# Nanobody substitutions at the surface of a Mycoplasmatota N-acetyltransferase

The target is an N-acetyltransferase from Mycoplasmatota.

Target sequence: MTDIIKTGNMFHIDSNDKTVAKITYFFEKDDVIVIDHTIVSPELRGQSIAKKLLNTVVEFARENNFKIIPVCSYAVAKLENNDEYSDILYQN

Starting nanobody, numbered sequentially like the target: EVQLQASGGGLVQAGGSLRLSCAASRSLLGLPFVGWYRQAPGKQRELVASILKKGRTYYPDSVKGRFAISRDNAENTVYLQMNSLKPEDTAVYYCNTYDTDSGDFWGQGTQVTVSS

Structure prediction before any mutation:
């Protein structure tokens, strides 16, 4: 199983020395992160990789008491209006 | 693959306005995200506006109320209207899109310089 690794503000999976899936964020405030990209190579389709990447960012946010603004379409679709994530979604 | 071309930068006085354009090589209707980023010397690139396929927008607090992103699907172009410009907005501005399957694509940057 390919491990998720963190480089800077990116959680990613590499295969044969190239990144084949990633989720990126940046800080809008000291305790607020914005998820702007979720990208998964077609070869990894059907393996729930985008879900695994998002879960990793959610765990990271919970561990650090960060709030999340979902901006990329995947993160918006999965996190918004979902009571499971009400603890870490950023309120305007 | 998507080719992006950003344009519309220039020199402007504080309080002024500019409109940036990002022309795409194919229809923007199929792309889930288009974003404008900026990078000042010695700083990390930051997202200043984005628009999703269905029209949802995002702006960080530093530009909210001053910047507006829009798109013209007939022209395959995304615009960034920048009003009430400040010297802190000086940067190279880039447009970006991505396909969740294929990776991200960046345009050439356009310089915006805001003088006091």
């Amino acid at each position: 199983m390919t491990d998720i690794i963190k480089t800077g503000n990116m959680f990613h999976i590499d295969s044969n020395d190239k990144t084949v899936a990633k989720i990126t964020y940046f800080f809008e405030k000291d305790d607020v992160i914005v998820i702007d990209h979720t990208i998964v190579s077609p070869e990894l389709r059907g393996q729930s990789i985008a879900k695994k990447l998002l879960n990793t960012v959610v765990e990271f946010a919970r561990e650090n008491n960060f709030k999340i603004i979902p901006v990329c379409s995947y993160a918006v679709a999965k996190l918004e209006n979902n009571d499971e994530y009400s603890d870490i979604l950023y309120q305007n | 693959e998507v080719q992006l071309q950003a344009s519309g930068g220039g020199l402007v006085q504080a309080g002024g306005s500019l409109r940036l354009s990002c022309a795409a090589s194919r229809s923007l209707l199929g792309l889930p995200f288009v974003g404008w980023y900026r990078q000042a010397p010695g700083k990390q690139r930051e997202l200043v506006a984005s628009i999703l396929k269905k029209g949802r927008t995002y702006y960080p607090d530093s530009v909210k109320g001053r910047f507006a992103i829009s798109r013209d699907n007939a022209e395959n172009t995304v615009y960034l209207q920048m009003n009430s410009l400040k010297p802190e907005d000086t940067a190279v501005y880039y447009c970006n899109t991505y396909d969740t399957d294929s990776g991200d694509f960046w345009g050439q940057g356009t310089q915006v310089t805001v003088s006091s």

All structures are predicted, and every statement about binding rests on a computed assessment of those structures, not on measurement.

## CDR1 and CDR2 near target V71, and the CDR3 loop

The first trial, F33L+G103R, is predicted to impair binding. In the starting design, F33 of CDR1 rests against target V71, while G103 of CDR3 only grazes target I39. The variant has no reliable modelled pose, so either the lost aromatic ring or the added bulk and charge could be responsible.

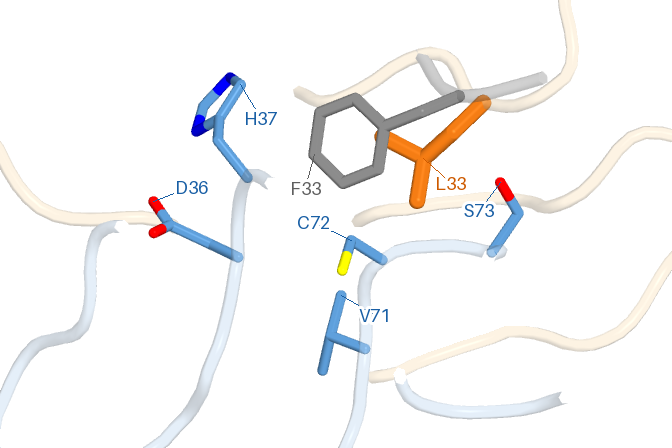
F33L near target H37 and V71, with the old side chain in gray, the new one in orange and target residues in blue. Dashes in these pictures mark polar contacts in a single prediction; some don't hold up in repeat predictions, and the text doesn't count them.

With F33Y+L52F, computed binding goes down sharply. L52 of CDR2 lies at the fringe of target V71, S73 and V76, so both substitutions enlarge side chains near V71. Crowding is plausible, but the variant cannot be placed with confidence, and the starting design remains the baseline.

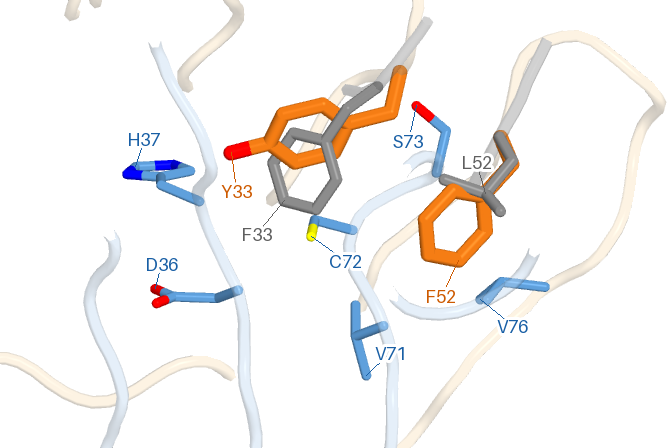
L52F and F33Y near target V71, S73 and V76, with the variant laid onto the earlier design's pose.

F33Y+T100F is expected to be a stronger binder and becomes the baseline. The ring at position 33 now meets target H37 instead of V71. In CDR3, F100 keeps the main-chain hydrogen bond that threonine makes with target V40 and adds packing against target T38, V40, A50 and Y74. This largely nonpolar patch should suit a phenyl ring, although the gain belongs to the pair. Since Y33 is tolerated here, L52F seems the likelier cause of the preceding loss.

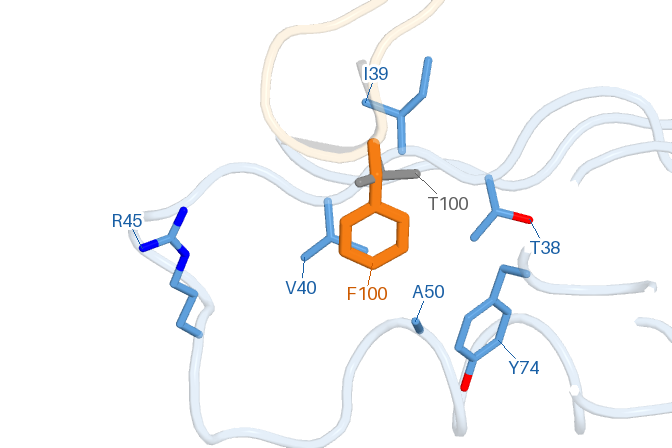
T100F among target T38, V40, A50 and Y74.

The predicted effect of F100Y is negative. Tyrosine forms a hydrogen bond with target S73 but gives up both the packing of F100 and its main-chain bond to target V40. The hydroxyl apparently draws the ring out of a better position.

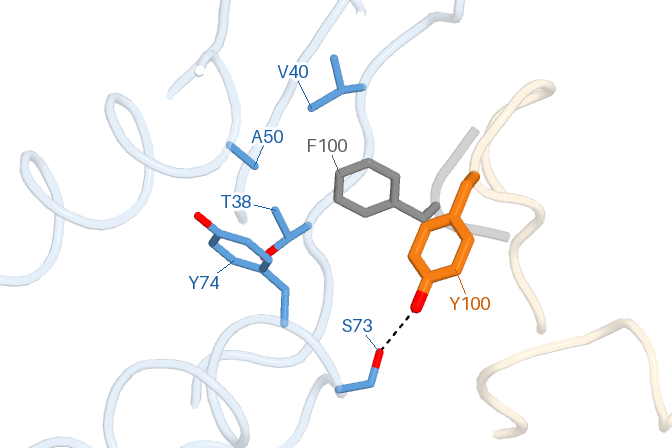
F100Y with target V40, A50, S73 and Y74.

P32D is predicted to improve binding and is carried forward. The CDR1 proline has no persistent contact with the target, whereas aspartate hydrogen-bonds to target S73. A carboxylate is a good acceptor for a serine hydroxyl, and this one probably helps by adding a bond from a previously unused position.

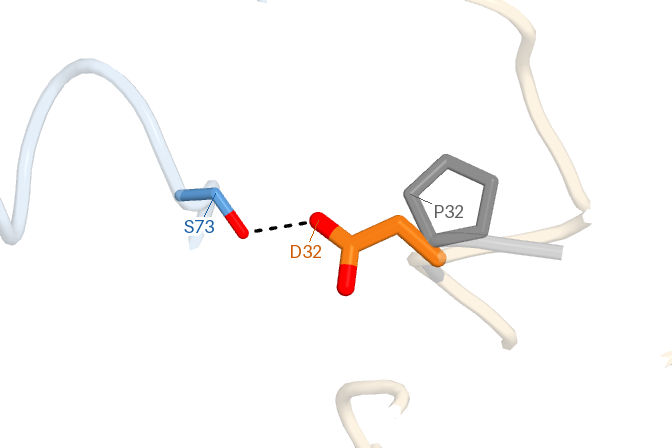
P32D beside target S73.

D101N leaves computed binding essentially unchanged, so the baseline keeps D101. Both side chains lie against target P42, but the neutral amide loses the salt bridge to target R45. That charge pair therefore seems to contribute little.

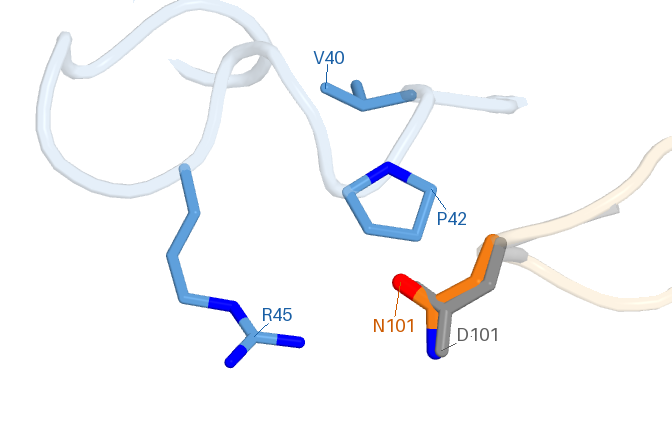
D101N near target P42 and R45.

## The target's strands and neighbouring loops

Y58K+D104Q brings a large predicted loss. In the baseline, Y58 of CDR2 hydrogen-bonds to target E28 and covers target V34, I69 and V71. D104 of CDR3 forms a salt bridge with target K22 and lies against target H37 and I39. Lysine lacks the broad ring and glutamine lacks the charge, but no dependable pose emerges to show which matters more.

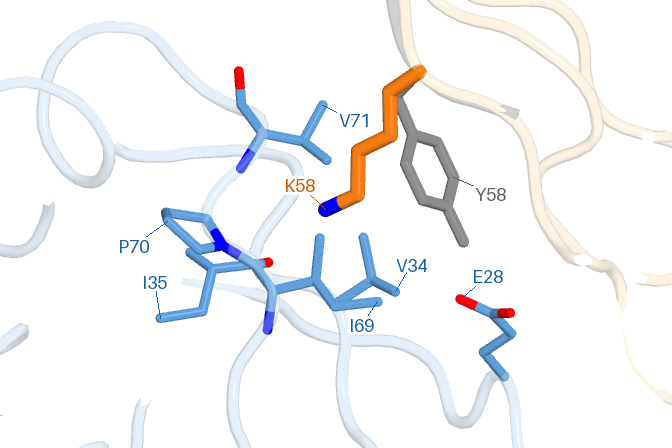
Y58K near target E28, V34, I69 and V71, with the variant laid onto the earlier design's pose.

Y58V+Y98W is likewise expected to be a much weaker binder, again with an uncertain pose. Valine is short and has no hydroxyl to offer target E28. Tryptophan enlarges a CDR3 side chain that already presses on target H37, I39 and C72. Either change could unsettle the interface.

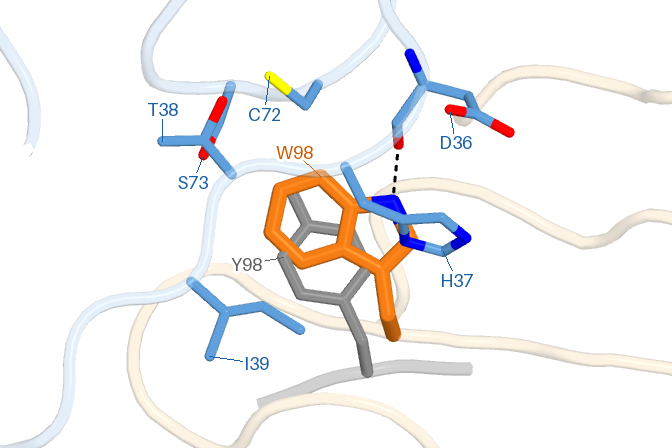
Y98W near target H37, I39 and C72.

For D104Y, the predicted effect is strongly negative. Tyrosine lies against target K22 and I39, but the salt bridge disappears, and neither it nor binder Y33 retains contact with target H37. This single substitution suggests that a ring cannot replace a compact, negatively charged side chain beside the lysine.

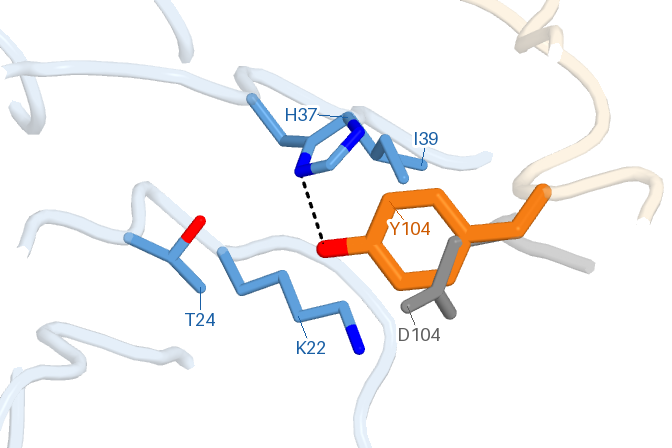
D104Y among target K22, H37 and I39.

Computed binding goes down with F100Q. Glutamine preserves the main-chain hydrogen bond to target V40 but loses the packing on target T38, V40 and A50. The value of F100 thus appears to lie in its nonpolar side chain as well as its backbone.

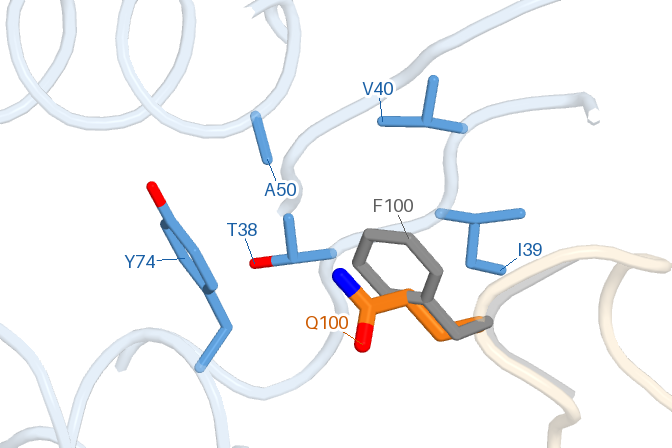
F100Q with target T38, V40 and A50.

L52Y+N96I is predicted to impair binding severely. L52, which now sits against target S73, is replaced by a larger ring, and isoleucine cannot reproduce the hydrogen bond from binder N96 to target H37. The model settles on no convincing pose, leaving the two effects unresolved.

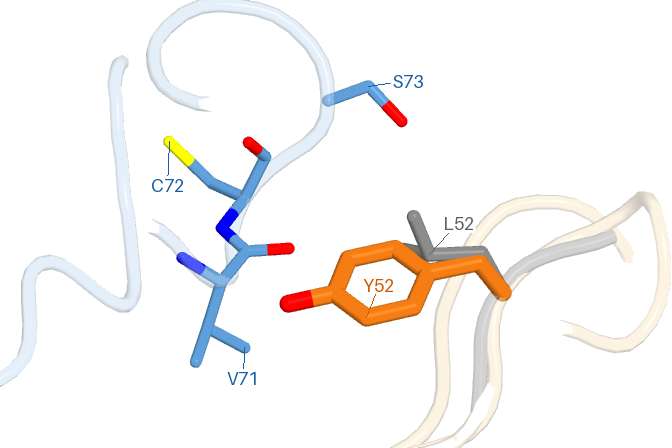
L52Y near target V71, C72 and S73, with the variant laid onto the earlier design's pose.

A large predicted loss follows G103L. Where glycine merely brushes target I39, leucine gains a backbone hydrogen bond to target K22. However, binder F100 loses its main-chain bond to target V40 and its packing on target T38 and A50. Glycine may permit a CDR3 conformation that a larger residue disturbs, which would also fit the earlier result with G103R.

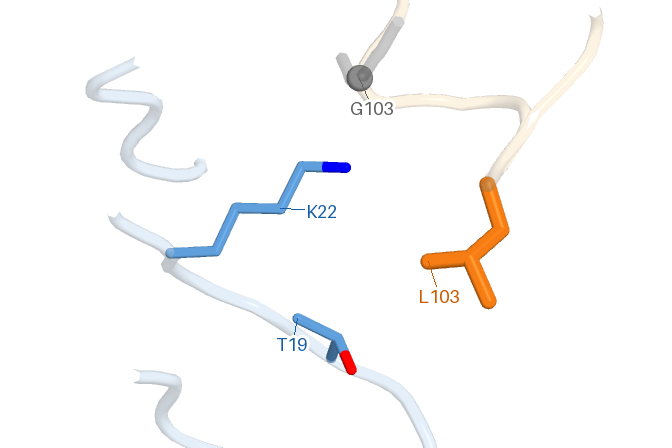
G103L near target T19 and K22, with the old binder laid onto the new pose.

Y98A is predicted to improve binding and enters the baseline. Alanine still touches target H37 but gives up the tyrosine's contacts with target I39 and C72, while binder D101 loosens from target P42. These lost contacts do not explain the gain. Relief of crowding is one possibility, consistent with the poor showing of the Y98W pair.

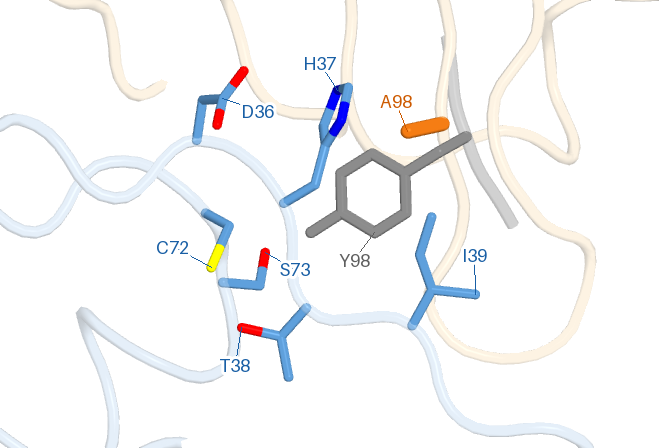
Y98A near target H37, I39 and C72.

With D32S+D104G, computed binding falls steeply and no trustworthy pose remains. Serine replaces the carboxylate that bonds to target S73, and glycine removes the side chain that pairs with target K22. The result agrees with the other replacements of D104, though D32S may share the blame.

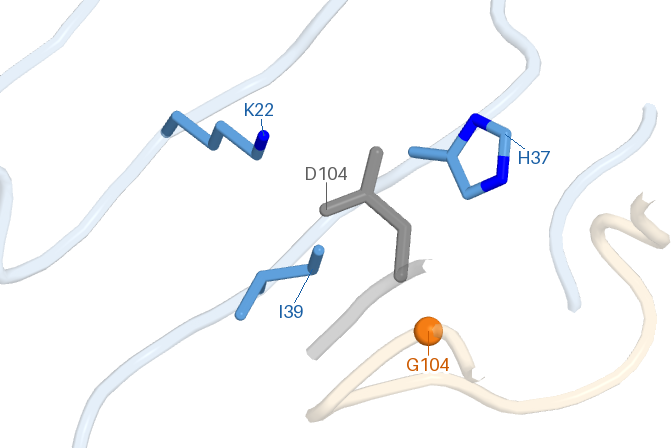
D104G near target K22, H37 and I39.

## The outer part of CDR1 and the tip of CDR3

L29S+G30S makes no appreciable difference to predicted binding and is not retained. Neither CDR1 position has a lasting contact with the target before or after substitution, which probably explains the tolerance.

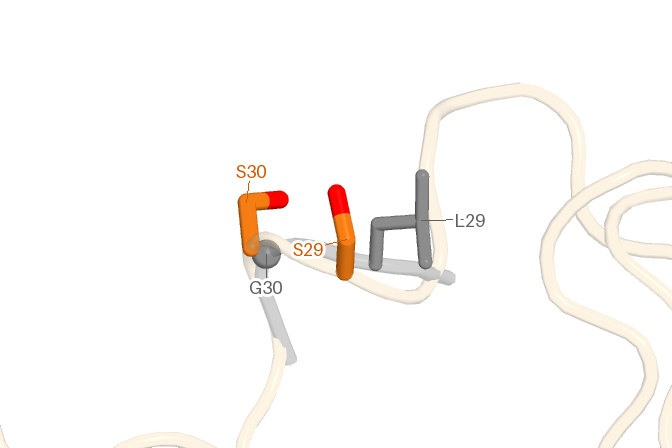
L29S and G30S, with no target residue close enough to be drawn.

L31F+D101Y gives a predicted gain and becomes the baseline. Position 31 makes no stable target contact as either leucine or phenylalanine. D101 by now only skims target V40 and P42, whereas Y101 packs against target P42 and R45. An aromatic face suits both a proline ring and the long side chain of arginine. Y101 is therefore the more evident explanation, but an indirect contribution from F31 cannot be excluded.

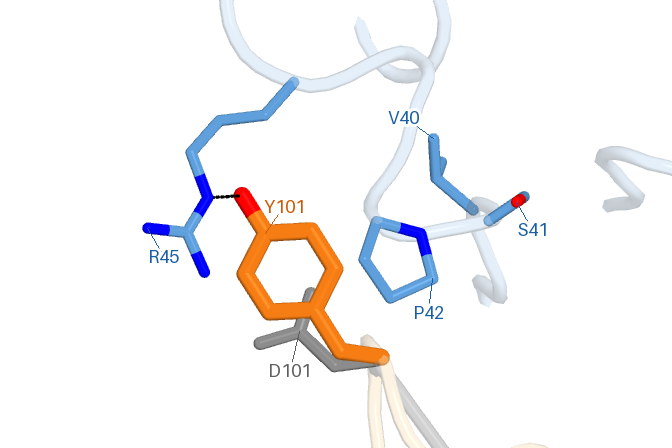
D101Y beside target P42 and R45.

F100W is expected to be a weaker binder. Tryptophan keeps the main-chain bond to target V40 and the packing on target A50 and Y74, but it no longer packs on target T38 or V40. Binder Y37 also loses its packing on target D36. The larger ring seems to fit the site less closely than phenylalanine.

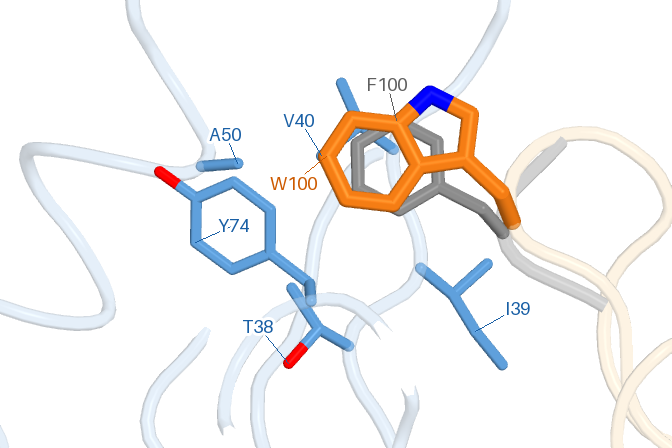
F100W among target T38, V40, A50 and Y74.

## The interface as a whole

The best design carries L31F+P32D+F33Y+Y98A+T100F+D101Y. It is predicted to bind much more strongly than the starting nanobody, and its interface is modelled with confidence.

Final sequence: EVQLQASGGGLVQAGGSLRLSCAASRSLLGFDYVGWYRQAPGKQRELVASILKKGRTYYPDSVKGRFAISRDNAENTVYLQMNSLKPEDTAVYYCNTADFYSGDFWGQGTQVTVSS

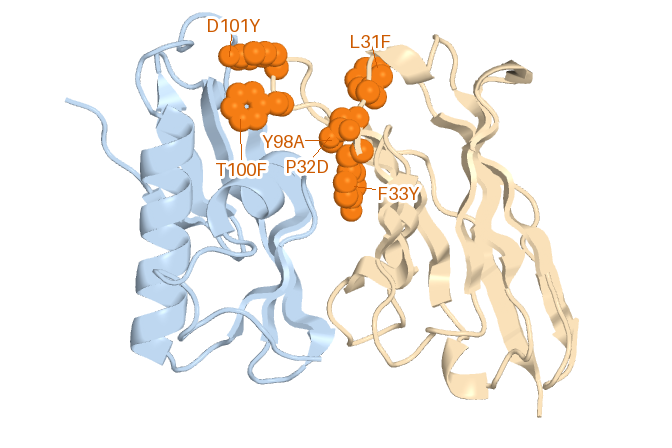
The final complex, with the target in pale blue, the binder in pale orange and the side chains that differ from the start as orange spheres.

In CDR3, the predictions favor phenylalanine at position 100, packed against target T38, V40, A50 and Y74 with its backbone bonded to V40. They also favor aspartate at 104 beside target K22, glycine at 103 and a small side chain at 98. Tyrosine at 101 suits target P42 and R45, although it is tested only together with F31. In CDR1, aspartate at 32 is favored as a partner for target S73, and Y33 lies against target D36 and H37.

The rest of the interface is inherited from the start. Y58 combines a hydrogen bond to target E28 with nonpolar packing, N96 bonds to target H37, and L52 meets target S73. These three are replaced only in pairs of substitutions, so the case for keeping each is tentative. Binder R56 and D61 form salt bridges with target E80 and K29, respectively, and framework residues Y37, R45 and L47 cover target F26, V34 and D36, but none of them is varied.

The predictions argue against polar or larger replacements for F100, loss of the aspartate at 104, and bulk at 103 and probably at 52 and 98. They also disfavor a new hydrogen bond when it comes at the cost of the packing around F100.